The starting design is a 90-residue minibinder that lays a helix, two strands and a loop against the PH domain of bovine Rho GTPase-activating protein 15. All structures and outcomes here are computed predictions, not laboratory measurements.

Target sequence: MVEKEGYLQKAKIADGGKKLRKNWTTSWIVLSSRKIEFYKESKQQALSNMKTGNKPESVDLCGAHIEWAKEKSSRKNVFQITTLSGNEFLLQSDIDFIILDWFHAIKNAID

Starting design: QRRRRRPKPSLPLTFIDDVDPGEDKGAAAYQKALKKHAKPVRKAAKKLKKENPGAKELVIRFRARPRLVKDANGKELLRFEHTFTIILYD

Folding the sequences together gives this model.
């Protein structure tokens, strides 16, 4: 069951422990139970455009860590998720109470 | 993990935003619409807190619920129901 969804700014900064160049994109984020999925567009939008085969990047939150990414980014309102597999993601919104609500929802899913 | 106190009555604010799914800039239009809502939501939160000076914490919950709808011409649109719920805790 989907617990939360919406667009956020996203940057994947590590893949399996290997550092990546920071590249911000807009991503449709879906939080369910213990999983986050990153899409280029919402499922409803994909169906309207009659696209098939869009595969999200799926992230298991078991054992993950979440923390605010203060001042080290040129953007404000950024937090980081680090997974047990060594994947690292930054999530961001210009609207502070939206990103705060996302932080809380994801932290609750991790705990 | 932080333990939530019992909630006070909540104040929900709901906005309907329609986005053309065929537009390459649909995500940008969505973000622009959300930014327009921030001011009235902050204003309502400040008012509610002022009216309840004993409250120790204010939380704004946000929910986006997209669905496909058709306009009067039969064109498909993405309709987002955006609900911001202002909650006060003791």

On the binder's helix, A27 and Y30 rest against target Y7, while K35 and R42 form salt bridges with target D94 and D96, respectively. Binder A38, V41, R42, I60 and F84 gather around target F97. In the binder's second strand, the F62 backbone hydrogen-bonds to target K4 and D101. Binder P66 and F80 meet target W28, binder L68 and L78 meet target Q44, and the binder's loop at P21 lies against target S48 and N49.

Each round alters the best design so far, called the reference. Replacements are always in the binder.

Problem 1. If we introduce L68H and E76L, should we expect the binder to improve?

Solution. No, expect a decline. On the second strand, histidine keeps leucine's contact with target Q44, reaches target L47, and hydrogen-bonds to target S48 and the Q44 backbone. Position 76, on the third strand, only grazes target S48 either way. The new bonds may not repay the cost of burying a polar ring, but the two replacements cannot be judged separately.

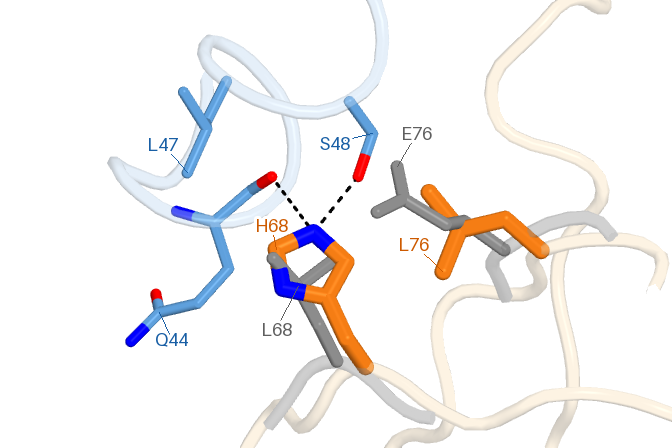
L68H and E76L near target Q44, L47 and S48, with old side chains gray, new ones orange and target residues blue. Throughout, dashed lines are the polar contacts of just the one model drawn; the description keeps to bonds found in a majority of the models.

Problem 2. Is the pair F62A and L78I deleterious to binding?

Solution. No, it is predicted to be advantageous, and both enter the reference. Alanine gives up the ring's contact with target I98 but keeps the backbone hydrogen bonds to target K4 and D101. On the third strand, isoleucine meets target Q44 and Q45 as leucine did. Binder Y30 gains target G6 and binder E76 gains target S48, while a few other contacts lapse. The interface may settle more comfortably, though neither replacement can claim sole credit.

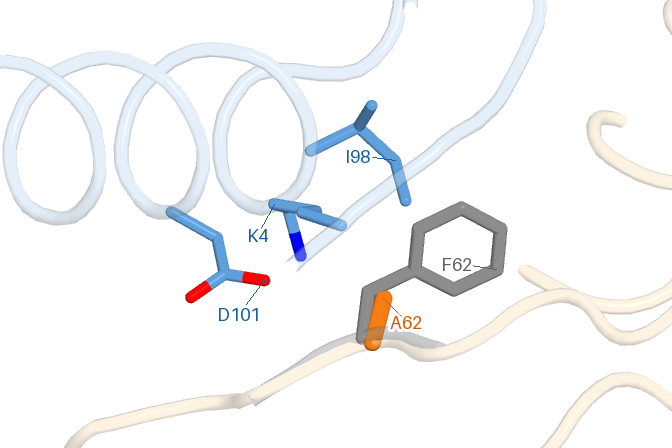
F62A beside target K4, I98 and D101.

Problem 3. True or false: L68P would cost the binder some of its binding.

Solution. True, and the predicted loss is large. Proline still touches target Q44 but loses target L47. It also lacks a backbone NH and restricts backbone angles, which probably suits this strand position poorly.

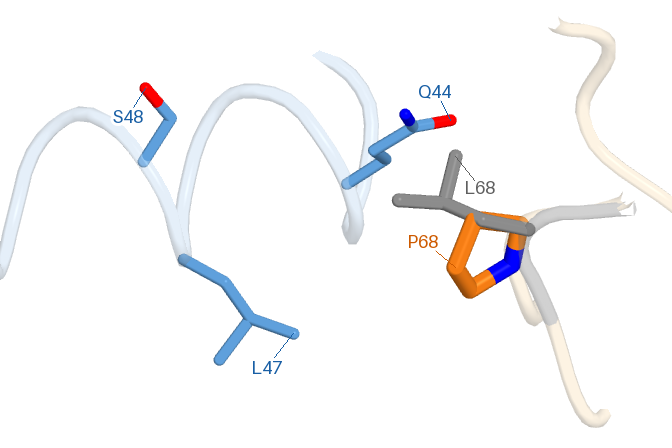
L68P beside target Q44, L47 and S48.

Problem 4. Does I78V strengthen binding to the target?

Solution. No, predicted binding stays about the same, and the reference keeps isoleucine. Valine is one carbon smaller yet still reaches target Q44 and Q45, so that carbon appears dispensable.

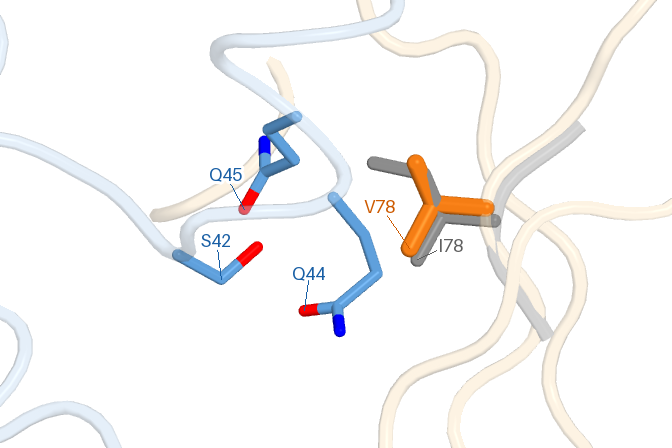
I78V beside target S42, Q44 and Q45.

Problem 5. If we introduce A27Q together with I78V, should we expect an improvement?

Solution. No, expect no meaningful change. On the helix, glutamine retains alanine's contacts with target Y7 and T26 and adds a hydrogen bond to the backbone of target K40. Valine behaves as before. An added hydrogen bond need not help, perhaps because it merely replaces one with water.

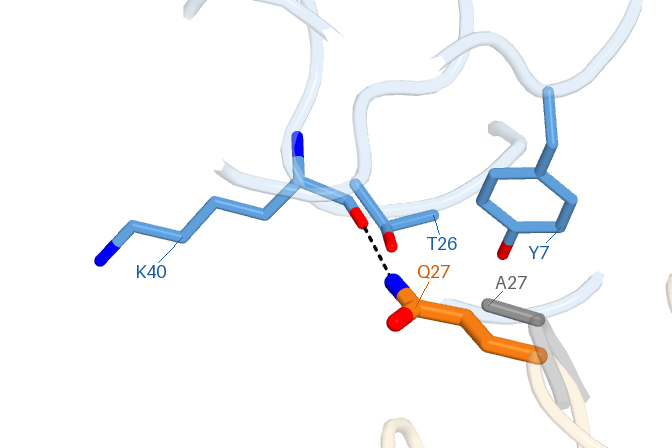
A27Q beside target Y7, T26 and K40.

Problem 6. Is G26V deleterious to binding?

Solution. No, it is advantageous in the prediction and joins the reference. Glycine hardly reaches target Y7 and Q45, whereas valine rests against both. The likely benefit is that a compact nonpolar side chain fills vacant space between the binder's helix and the target.

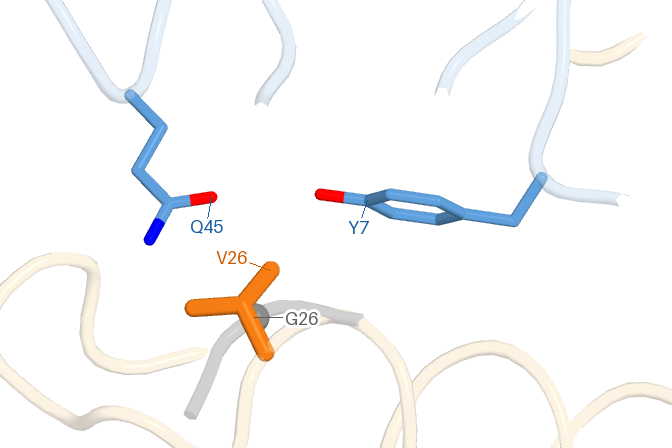
G26V beside target Y7 and Q45.

Problem 7. True or false: K49R would cost the binder some binding.

Solution. False; predicted binding is retained, with no gain to carry forward. This helix position stays positively charged, and neither side chain makes lasting contact with the target.

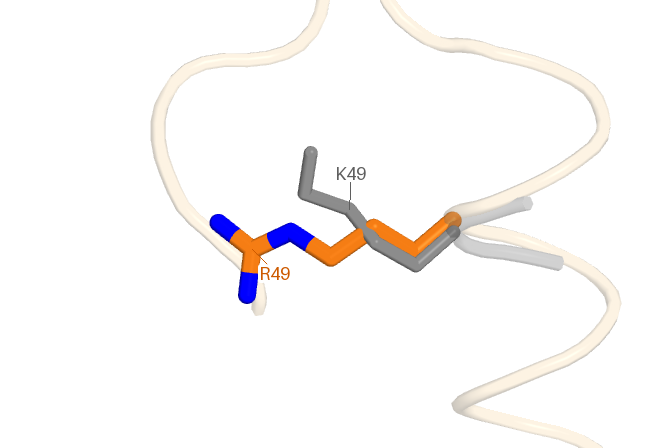
K49R, with no target residue near enough to draw.

Problem 8. Does K75N strengthen binding?

Solution. No, computed binding is essentially unchanged. Neither residue engages the target from this third-strand position. The backbone hydrogen bond from binder P21 to target Q45 disappears, as in other neutral rounds, so its loss alone says little.

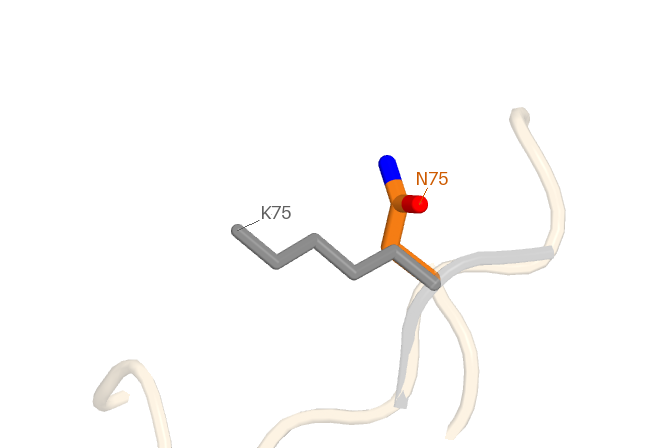
K75N, with no target residue close enough to show.

Problem 9. If we introduce R5G, should we expect a better binder?

Solution. No, expect much the same. This loop position near the binder's N-terminus has no persistent target contact before or after, which probably explains why losing a whole side chain is tolerated.

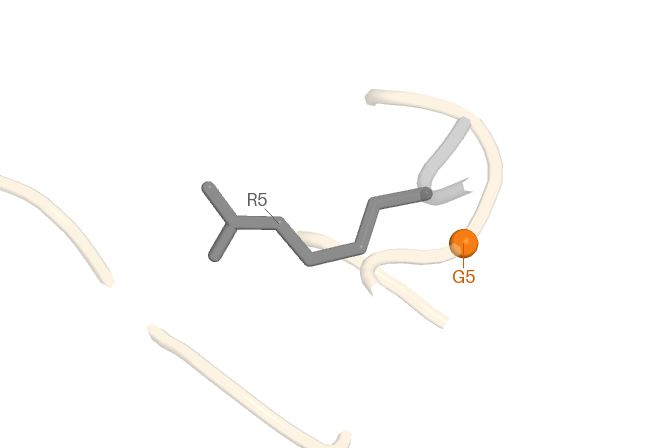
R5G, with no target residue within drawing range.

Problem 10. Is P66N deleterious to binding?

Solution. Yes, it is predicted to be deleterious. In the second strand, proline nestles against target E5, W28 and Q44. Asparagine trades these for target M50, and binder P21 loses its hold on target Q45, S48 and N49. Proline's rigid, nonpolar ring seems to fit here, in contrast to position 68.

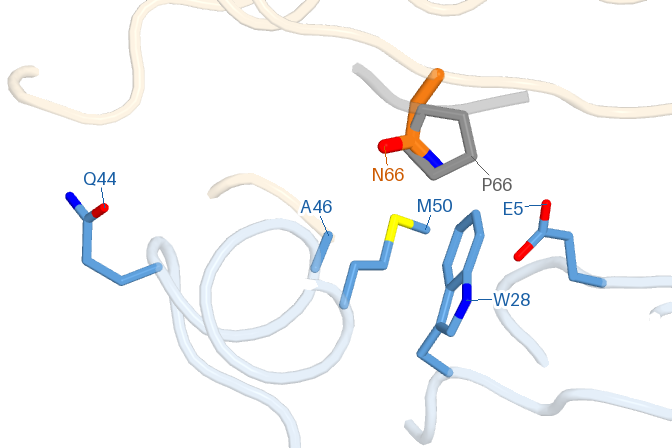
P66N among target E5, W28, Q44, A46 and M50.

Problem 11. True or false: A62K would sacrifice some binding.

Solution. False; modelled binding holds level, and alanine stays. Lysine preserves the backbone hydrogen bonds to target K4 and D101 and restores contact with target I98 without benefit. This position appears to contribute mainly through its backbone.

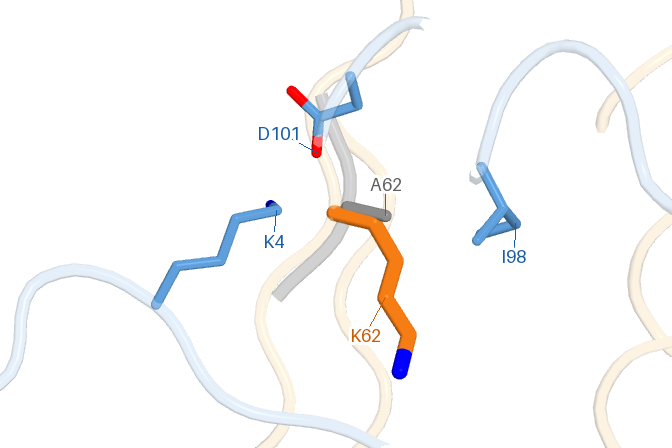
A62K beside target K4, I98 and D101.

Problem 12. Do Y30L and A64Y together strengthen binding?

Solution. No, predicted binding gets much weaker. On the helix, Y30 spans target G6, Y7 and W28, of which leucine reaches only Y7. On the second strand, A64 just brushes target E5, and the new tyrosine lies against target G6. Losing the broad ring at position 30 is a plausible cause, although bulk at 64 may also hurt.

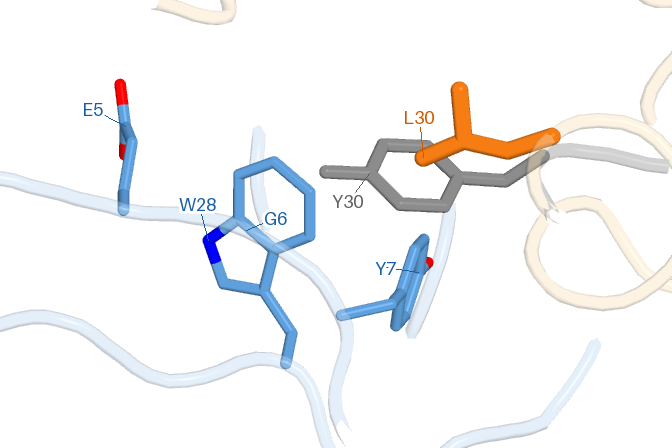
Y30L beside target E5, G6, Y7 and W28.

Problem 13. If we introduce V26N and A38Y, should we expect the binder to improve?

Solution. No, expect a steep decline. Polar asparagine largely gives up valine's packing against target Y7 and Q45. Farther along the helix, tyrosine keeps alanine's contact with target F97 and adds target I95. Undoing the gain from valine probably matters, but crowding at position 38 could contribute.

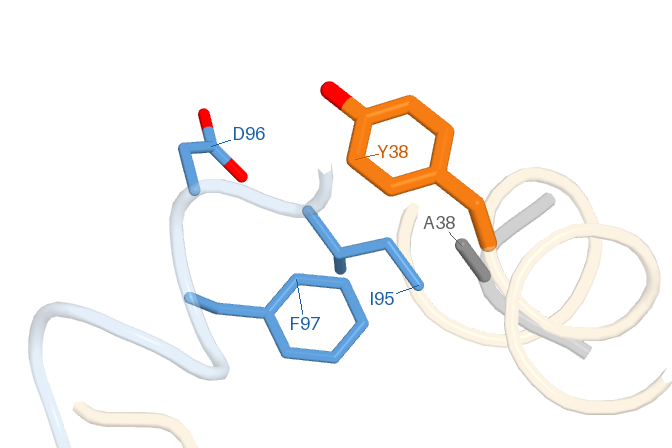
A38Y beside target I95, D96 and F97.

Problem 14. Is combining L34F with L68Y deleterious to binding?

Solution. Yes, severely so in the prediction. Helix position 34 touches target I98 with either side chain, while position 68 switches from target Q44 to L47. Binder P21 loses target Q45, S48 and N49, suggesting that one or both larger rings disturb the fit.

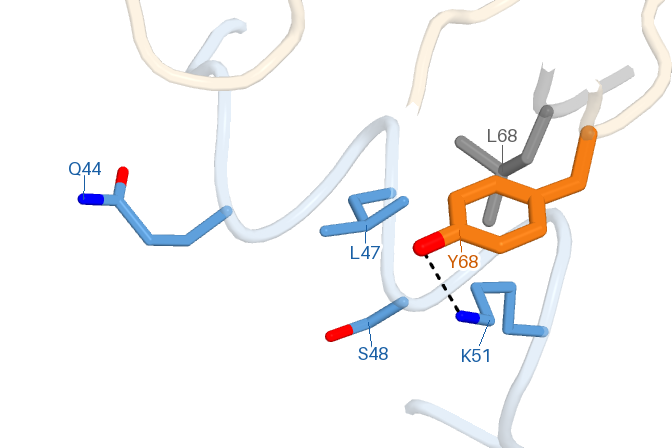
L68Y beside target Q44, L47, S48 and K51.

Problem 15. True or false: L34F alone would cost the binder some binding.

Solution. True, predicted binding falls sharply. Phenylalanine still meets target I98, but the binder shifts on the target and P21 again loses its contacts. L34F is thus harmful without L68Y, probably because its ring cannot fit leucine's space without moving the binder.

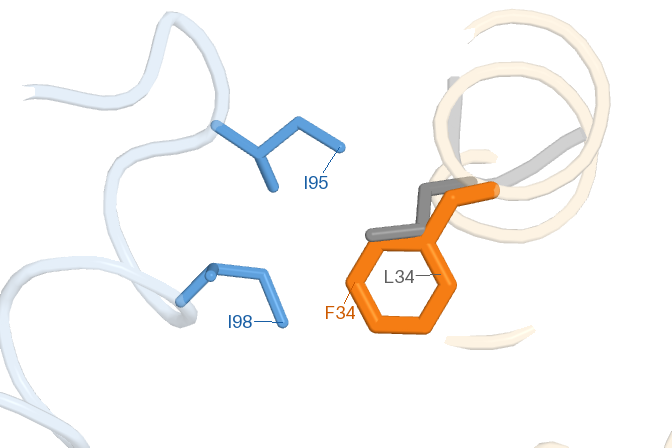
L34F beside target I95 and I98.

Problem 16. Do A27Y and A62L strengthen binding?

Solution. No, modelled binding gets far weaker. Tyrosine extends alanine's contact with target Y7 to target L8, Q9 and T26. Leucine keeps the backbone bonds at position 62 and adds target I98. Yet the binder moves, and P21 comes away from the target. Since position 62 tolerates lysine, the bulky tyrosine is the likelier culprit, though it is not tested alone.

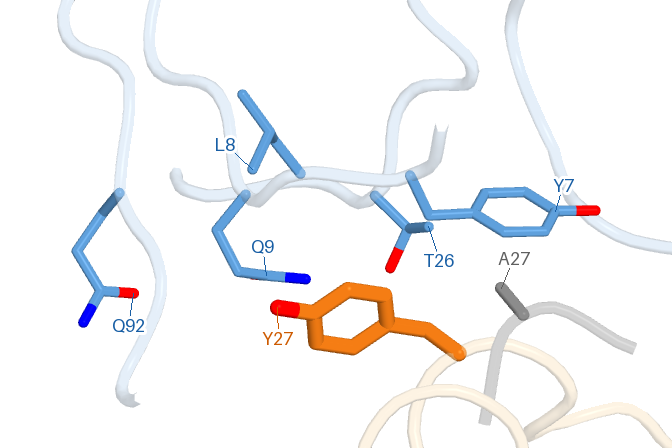
A27Y among target Y7, L8, Q9, T26 and Q92.

Problem 17. If we introduce R67N, should we expect an improvement?

Solution. No, expect no real change. Both residues only skim target Q44 from the second strand. Binder P66 gains a backbone hydrogen bond to that glutamine, while binder P21 and E76 each lose a contact.

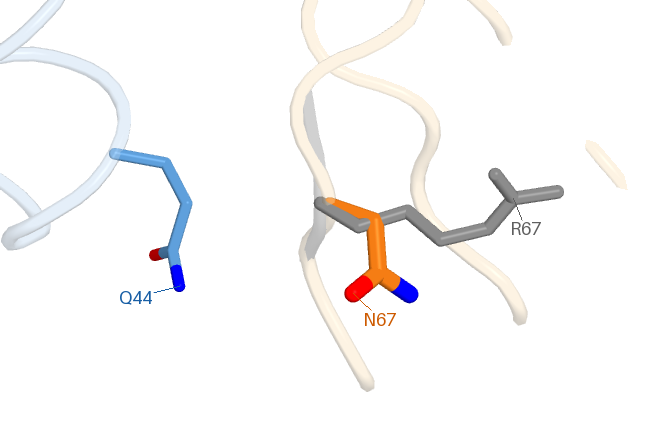
R67N beside target Q44.

Problem 18. Is F80L deleterious to binding?

Solution. Yes, the predicted harm is large. From the third strand, phenylalanine presses against target W28, whereas leucine makes no lasting target contact. Being hydrophobic is apparently not enough, and the ring's reach and flat surface probably matter.

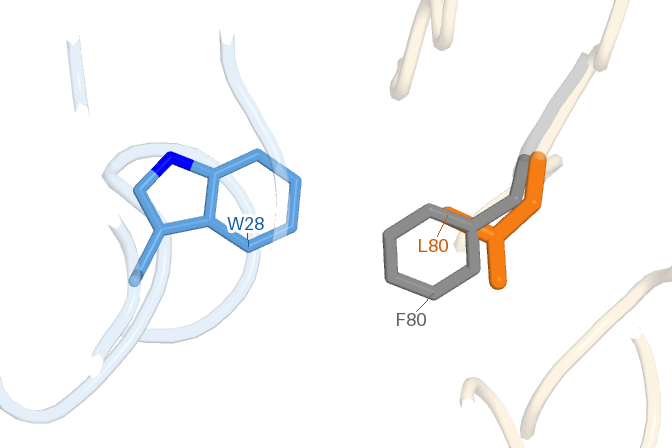
F80L beside target W28.

Problem 19. True or false: Y30K with R42K would cost the binder some binding.

Solution. True, a large loss is predicted. Lysine at position 30 keeps target Y7 but loses target G6 and W28. Lysine at 42 preserves both the salt bridge to target D96 and the contact with target F97. That points to the missing tyrosine, as in round 12, although neither round isolates it.

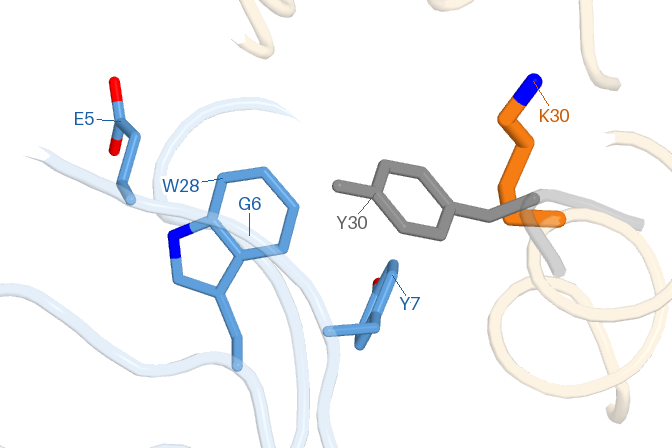
Y30K beside target E5, G6, Y7 and W28.

The best design overall carries G26V, F62A and L78I. It is predicted to bind far better than the start, with a confidently modelled interface.

Final design: QRRRRRPKPSLPLTFIDDVDPGEDKVAAAYQKALKKHAKPVRKAAKKLKKENPGAKELVIRARARPRLVKDANGKELIRFEHTFTIILYD

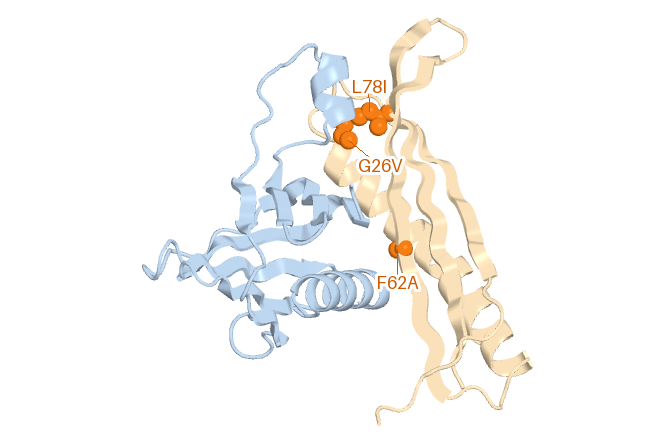
The final complex, with the target pale blue, the binder pale orange and the side chains of G26V, F62A and L78I as orange spheres.

The predictions favor a binder that closely covers target Y7 and W28. That means a compact nonpolar valine at binder position 26, proline at 66, phenylalanine at 80 and probably tyrosine at 30. Beside target I98, they prefer leucine to phenylalanine at 34. Position 62 supplies backbone hydrogen bonds to target K4 and D101, for which alanine suffices. Near target Q44 and Q45, leucine fares best at 68, and either isoleucine or valine serves at 78.

The best design also retains the nonpolar cluster of A38, V41, I60 and F84 around target F97, and the salt bridges from binder K35 and R42 to target D94 and D96, though no round isolates their value. The replacements tried at 5, 49, 67 and 75 make little difference. The predictions disfavor proline at 68, trimming the rings that meet target W28, and added aromatic bulk at 34 and possibly 27, where local contacts survive or multiply while the binder's P21 loop loses its hold.